Designing a minibinder against a Planctomycetaceae protein

The target is the dipeptidylpeptidase IV N-terminal domain-containing protein from a Planctomycetaceae bacterium.

Target sequence: MSITRPLDFVVALLALSQLVKAEDDPLAAWRQGVTIRDVAPDTERHSIHSYFNTSPESPEGKYVLYYTSEAKNGEYGDLRILERATGRETIVARDITTEDAHRAACQQWSNGGKSIVYHEVRDGHWRVMAVDVSTLKAKVLVEDRQVGFGSATGEWVPAYGQHWNPGQHRNLELVHVVTGEVRTPVTSDRDFNFKIV

Starting minibinder sequence: MKKRGRYYLSLSIMNRDTGEYIGRRLLLIEFDTDDFSVVAEKIREMAKALADKYPNVVIKVIRSSVPRIGEDKEFEIPSKKKIR

Here is the predicted structure of the unmutated complex.
């Protein structure tokens, strides 16, 4: 008896990693003039960028940030950075629990690449975390919030209540990635009126 | 000599019937151009070739560009046939 369903999935993954022979490679002609590489050294784990509106590469181009997971739906894992010049991988946050692989930990660069910000569930509660890239020390920025996406060069990230239930923390807050200071956005002469589509 | 483009692509491979993720890969892709319309077309060609070859899966391409955050889109390229 032959089971071909798992093979199709495995071969698709191998084609992405360029492990298939050229005559069986559906990307052979496409690869001319293109270089494709897995970012993560461990290709047996999922490697996941958070969301399309951020870059996994640090502002100065030194590191690539990603979430890794062996969980079927990505609901637990760790954050790693890859140093581009050396290929050295470093784990910067461990034992993350989150919703799933769709947004992973909403991990992002902040503070000009000096900080990594993410969110996780810990002890039954959401919290927003920051990691100092130079020391790898982690800090809780705020409890009972999820993080939105800020600028990689800025020192502030947006935060709000649980993603699909904003009623608990309905205001958009800005959180300082170094100090944990919380502000409600107040700009001179400007109000935000959000309508999410 | 033209500028080279460096792009990060997130590919998700899912079982078509269950929606379960089989694999997710963050890829670094470098092109001999940074013309985004050319890059976008090549990414579509890649996704189509994979979807045509592997009918049991759905392939989502979510790209992240460095240093740009722009017209990135999530799109789903369903396989040509359902798995029976």

All structures and binding changes described here are computed predictions, not laboratory measurements.

How does the starting design respond to Y8R/I22F/E30D/D32E?

Prediction: It becomes a far poorer predicted binder and cannot be placed reliably on the target. Binder Y8, in the first strand, normally lies against target V39, P56 and V64 and hydrogen-bonds to E57. Arginine may suit that largely nonpolar patch badly, though the other substitutions could share the blame.

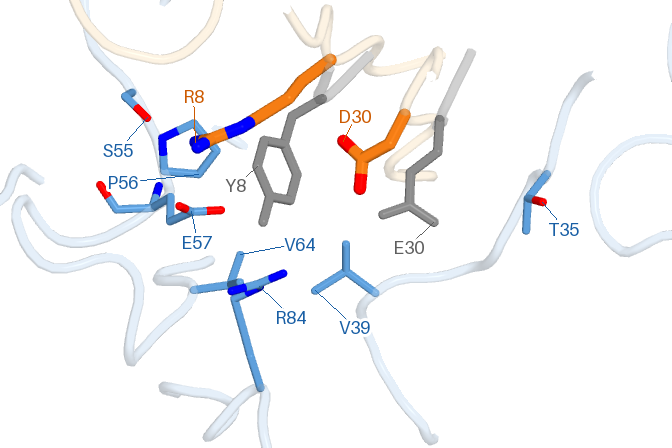
Y8R and E30D near target T35, V39, P56 and E57, with old side chains gray, new ones orange and target residues blue. Each close-up shows one of several predicted models, with close polar atoms joined by dashes; the text follows the consensus of the predictions, so the two can differ.

What does Y8R/I22L/R24F/N56R do to the starting design?

Prediction: This too is a far poorer predicted binder, with no dependable pose. Besides losing Y8, it gives up binder R24 in the second strand, which hydrogen-bonds to the backbone of target A101. A phenylalanine side chain cannot make that bond, so either loss could matter.

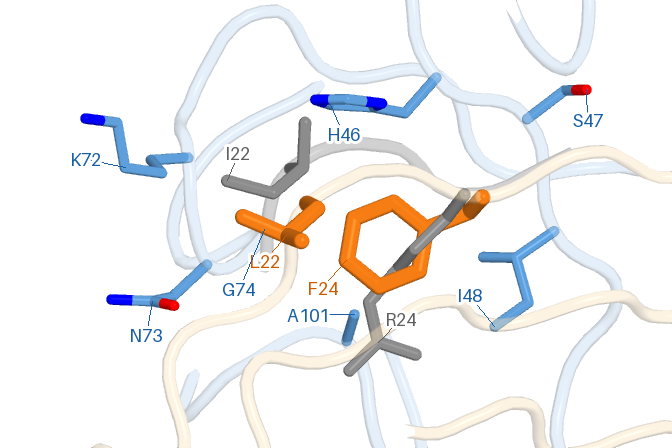
R24F and I22L beside target H46, S47, I48 and A101.

How does K53E/V57I/I62V/E74R compare with the start?

Prediction: Predicted binding is about the same. Binder I57 touches target F9 just as valine does, while E53, in the helix, loses target P26 and V62 only grazes target F52. The pose moves, and these losses seem either cheap or offset elsewhere.

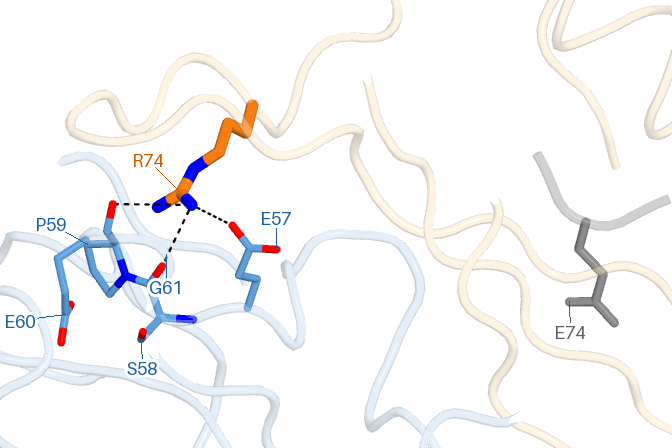
E74R with target E57 through G61, the old binder laid onto the new pose.

What happens when the start takes I62D/K73A/E74R?

Prediction: The result is a better predicted binder and becomes the running best. In the third strand, binder D62 gives up isoleucine's contact with target F52, which loop residue R74 now brushes, while A73 makes no lasting contact. The benefit may be indirect, since binder R63 settles against target H49 and Y51, and binder R24 bonds to the backbone of target K72.

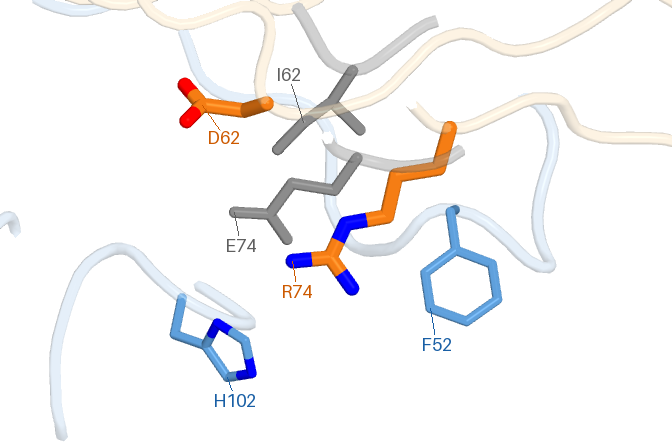
I62D and E74R with target F52 and H102.

How does this running best fare with R25L/K42M/N56L/V66A?

Prediction: It turns into a poorer predicted binder. Binder R25, in the second strand, forms a salt bridge with target D38 and a hydrogen bond with S17. Leucine can make neither and meets target F9 and V10 in a shifted pose. Binder loop positions 56 and 66 also disengage, so the lost arginine is only one plausible cause.

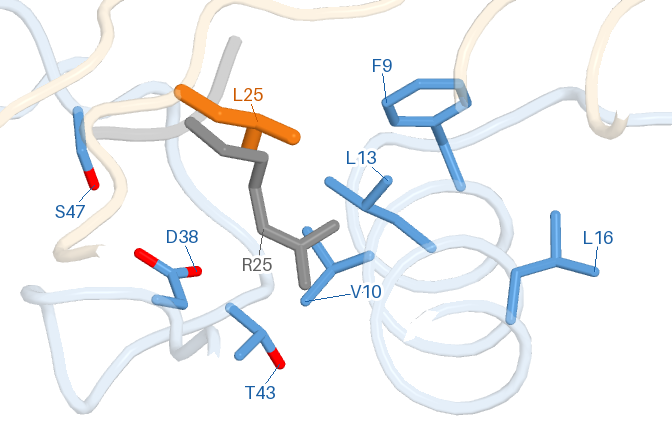
R25L among target F9, V10, L13, D38 and S47.

What comes of Y8N/R25Y/K42V/I69L?

Prediction: A far poorer predicted binder results, and its placement is uncertain. Asparagine lacks the ring that binder Y8 lays against target V39, P56 and V64, and tyrosine at 25 lacks the charge to pair with target D38. Removing both anchors together may explain the drop.

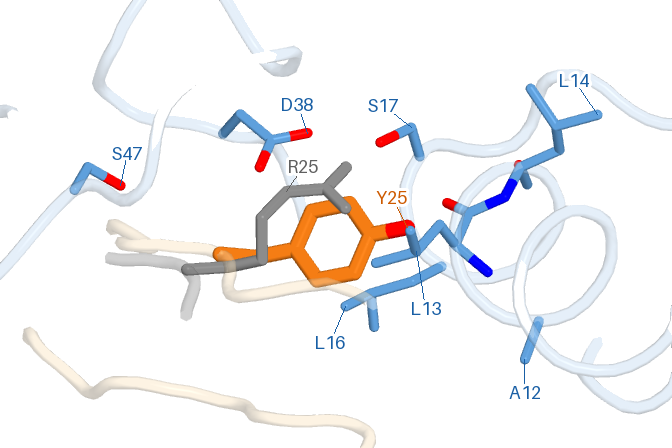
R25Y near target L13, S17 and D38, the variant laid onto the earlier pose.

Where does G23K/E30D/V66P leave the design?

Prediction: It is a better predicted binder, and these substitutions are carried forward. Binder K23, in the second strand, hydrogen-bonds to the backbone of target T43 and E44, whereas glycine only skims target H46. Binder D30 keeps the backbone pairing with target T35, and P66 loses a backbone bond to target S55. Lysine's reach may help, but the pose also shifts and no substitution is tested alone.

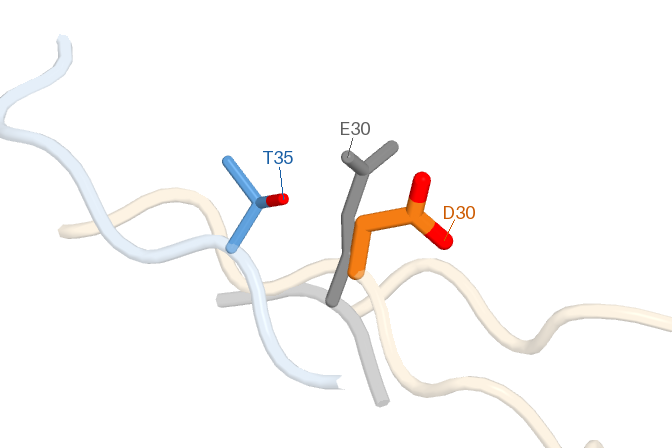
E30D next to target T35.

What is the effect of R6Q/I22E/Y54H/A73L?

Prediction: Predicted binding is essentially unchanged, so the running best stays. Binder position 6, in the first strand, trades a salt bridge with target E57 for a hydrogen bond to target R84, relieving a close approach of positive charges. Binder H54 loses target L13, while binder D30 gains a salt bridge with target R37. The gains and losses may cancel.

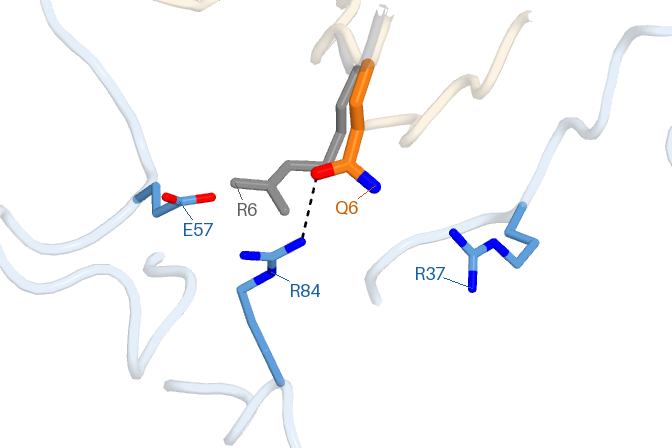
R6Q with target R37, E57 and R84.

How does L28V/E41K/S64V/R84H turn out?

Prediction: This design is a better predicted binder and takes over as the running best. Binder V28 keeps its backbone pairing with target R37 and adds contact with V39. Branched valine favors strands, which may help here. Binder K41, V64 and H84 make no lasting target contact, position 64 having left target H49, and the pose moves, so the source of the gain is uncertain.

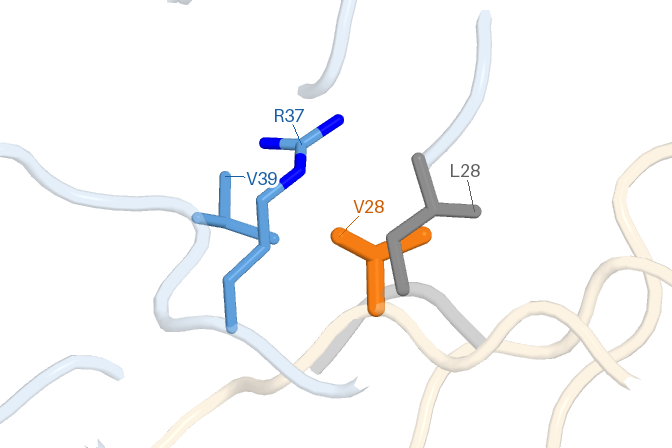
L28V beside target R37 and V39.

What follows from V28L/R63L/R68K?

Prediction: The design is a poorer predicted binder. Restoring leucine at 28 keeps the backbone pairing but loses packing against target R37 and V39. Binder L63 gives up arginine's hold on target Y51 and the H49 backbone. In the following loop, K68 loses the salt bridge to target E57 and bonds to the S58 and P59 backbone, suggesting that charge alone cannot replace arginine there.

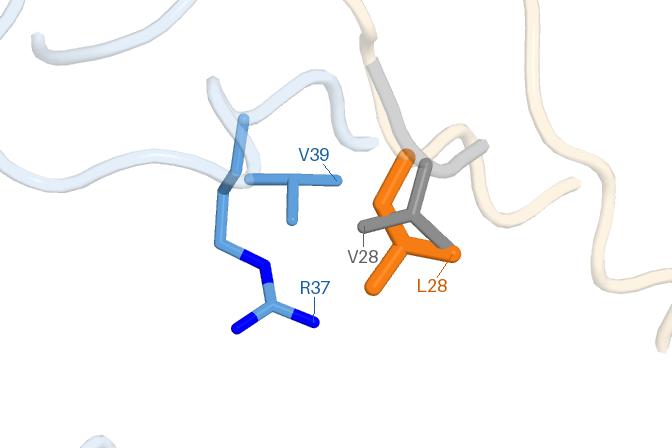
V28L beside target R37 and V39.

How does the running best take R4E/I29R/D32H?

Prediction: It becomes a far poorer predicted binder. Binder R29 still touches target I36 and adds V34, but it brings a charge to nonpolar neighbors. Just past the second strand, H32 loses the backbone pairing with target G33, and binder E4 makes no lasting contact. A disturbed strand end may explain why the pose shifts and contacts with target F9 and L13 fall away.

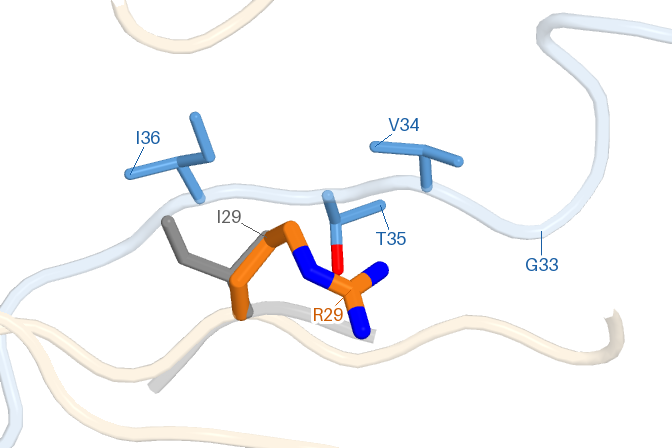
I29R along target G33, V34, T35 and I36.

What does I22V/R24K/L50F/R63M bring?

Prediction: It yields a poorer predicted binder. Binder K24 preserves the backbone bonds to target H46 and S47 but bonds to the A101 backbone in place of K72. The shorter V22 loses target F9, helix residue F50 leaves target L16 and L27 for V11, and M63 loses target H49 and Y51. The cost may be spread over several of these changes.

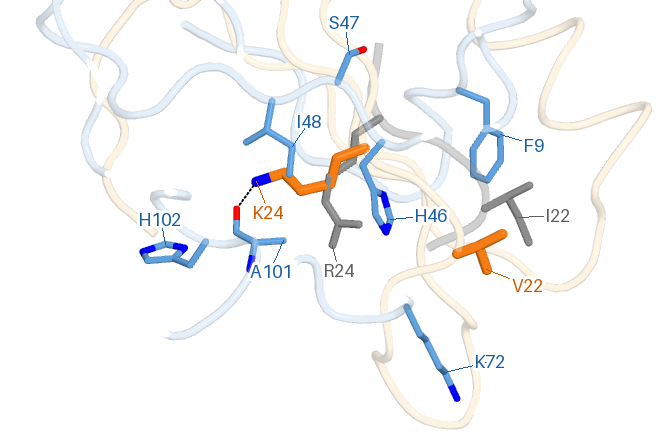
R24K and I22V with target F9, H46, S47, K72 and A101.

How does I29V/R63M/E71F compare with the running best?

Prediction: It is the poorer predicted binder of the two. Binder V29 retains target I36, and loop residue F71 merely brushes target F52. The clearest local loss is at 63, where methionine lacks arginine's hydrogen-bond donors and leaves target H49 and Y51, making it a likely contributor.

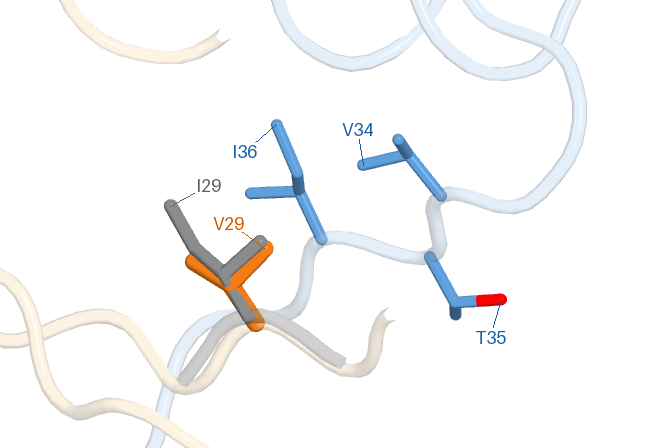
I29V against target V34, T35 and I36.

What about L26M/M46V/H84L?

Prediction: These substitutions give a poorer predicted binder. Binder M26, in the middle of the second strand, spreads onto target I48 and P56 but loses its backbone pairing with S47. In the helix, V46 appears too short to fill methionine's place against target L27 and W30. Binder position 84 remains disengaged, so the first two substitutions are the likelier causes.

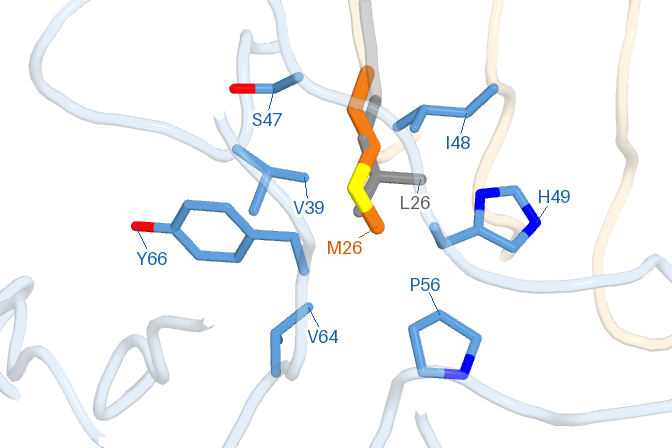
L26M among target V39, S47, H49, P56 and Y66.

What happens with Y54F/R68D/K81R/I83A?

Prediction: A poorer predicted binder emerges. Binder Y54, in the loop after the helix, rests against target D8, V11, A12 and P26. Without its hydroxyl, the ring sits at target F9 and A12. Binder D68 loses the links to target E57, S58 and P59, and its negative charge may be repelled by the glutamate. Binder positions 81 and 83 stay out of the interface.

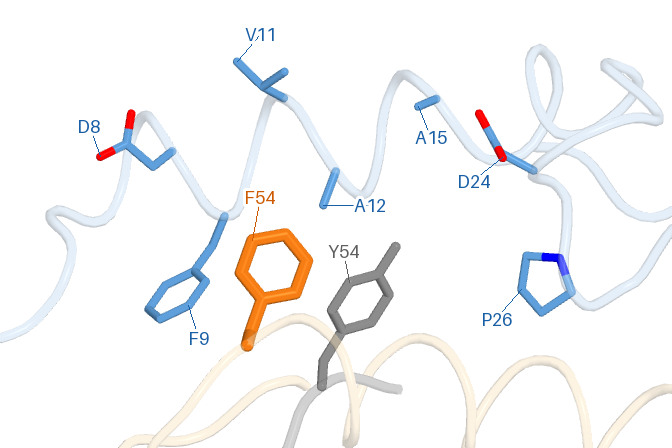
Y54F near target D8, F9, V11, A12 and P26.

How does K42I/L50I/Y54F/R63M fare?

Prediction: This combination is a poorer predicted binder. In the helix, binder I42 touches target W30 without the earlier backbone bond, and I50 loses target L27 and scarcely reaches L16. Binder F54 keeps only target V11, and M63 leaves target H49 and Y51. With the pose shifting too, no single substitution can be blamed.

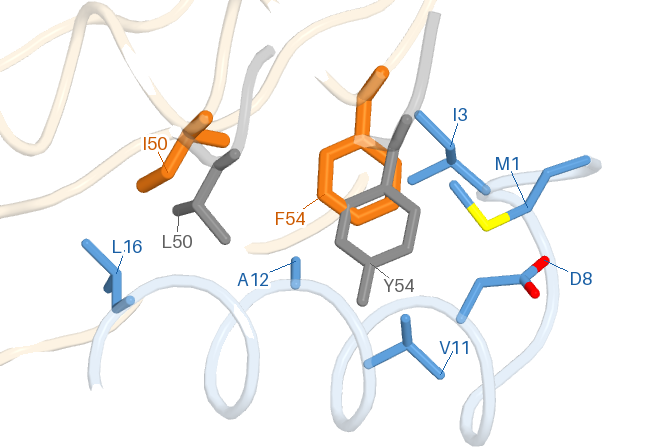
Y54F and L50I with target D8, V11, A12 and L16, the old binder laid onto the new pose.

The best design overall combines I62D/K73A/E74R, G23K/E30D/V66P and L28V/E41K/S64V/R84H. It is a far better predicted binder than the start, with a confidently modelled interface.

Final sequence: MKKRGRYYLSLSIMNRDTGEYIKRRLLVIDFDTDDFSVVAKKIREMAKALADKYPNVVIKVDRVSPPRIGEDARFEIPSKKKIH

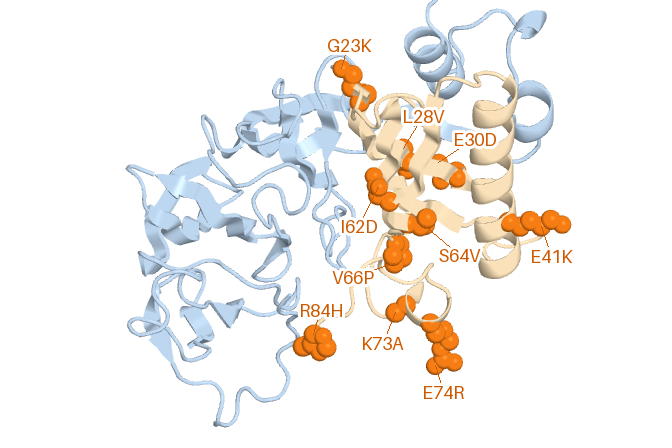
The whole final complex, with the target pale blue, the binder pale orange and side chains that differ from the start as orange spheres.

What does this target want from a binder? The predictions favor a strand whose backbone, at binder positions 24, 26, 28, 30 and the adjoining 32, pairs with target S47, V39, R37, T35 and G33. Its nonpolar side chains, binder L26, V28 and I29, cover target V39 and I36. Binder Y8 supplies a ring for target V39, P56 and V64, while binder M46, L50 and Y54 offer bulky surfaces to the target's helices around A12, L16, L27 and W30.

Around this core, the predictions favor long, positive hydrogen-bond donors. Binder K23, R24 and R63 reach the target backbone at E44, K72 and H49, and binder R25 and R68 pair with target D38 and E57.

They disfavor designs that replace binder Y8 or those arginines, put a charge at 29, shorten M46 or break the strand pairing. Because the substitutions always come in groups, each of these preferences remains an inference.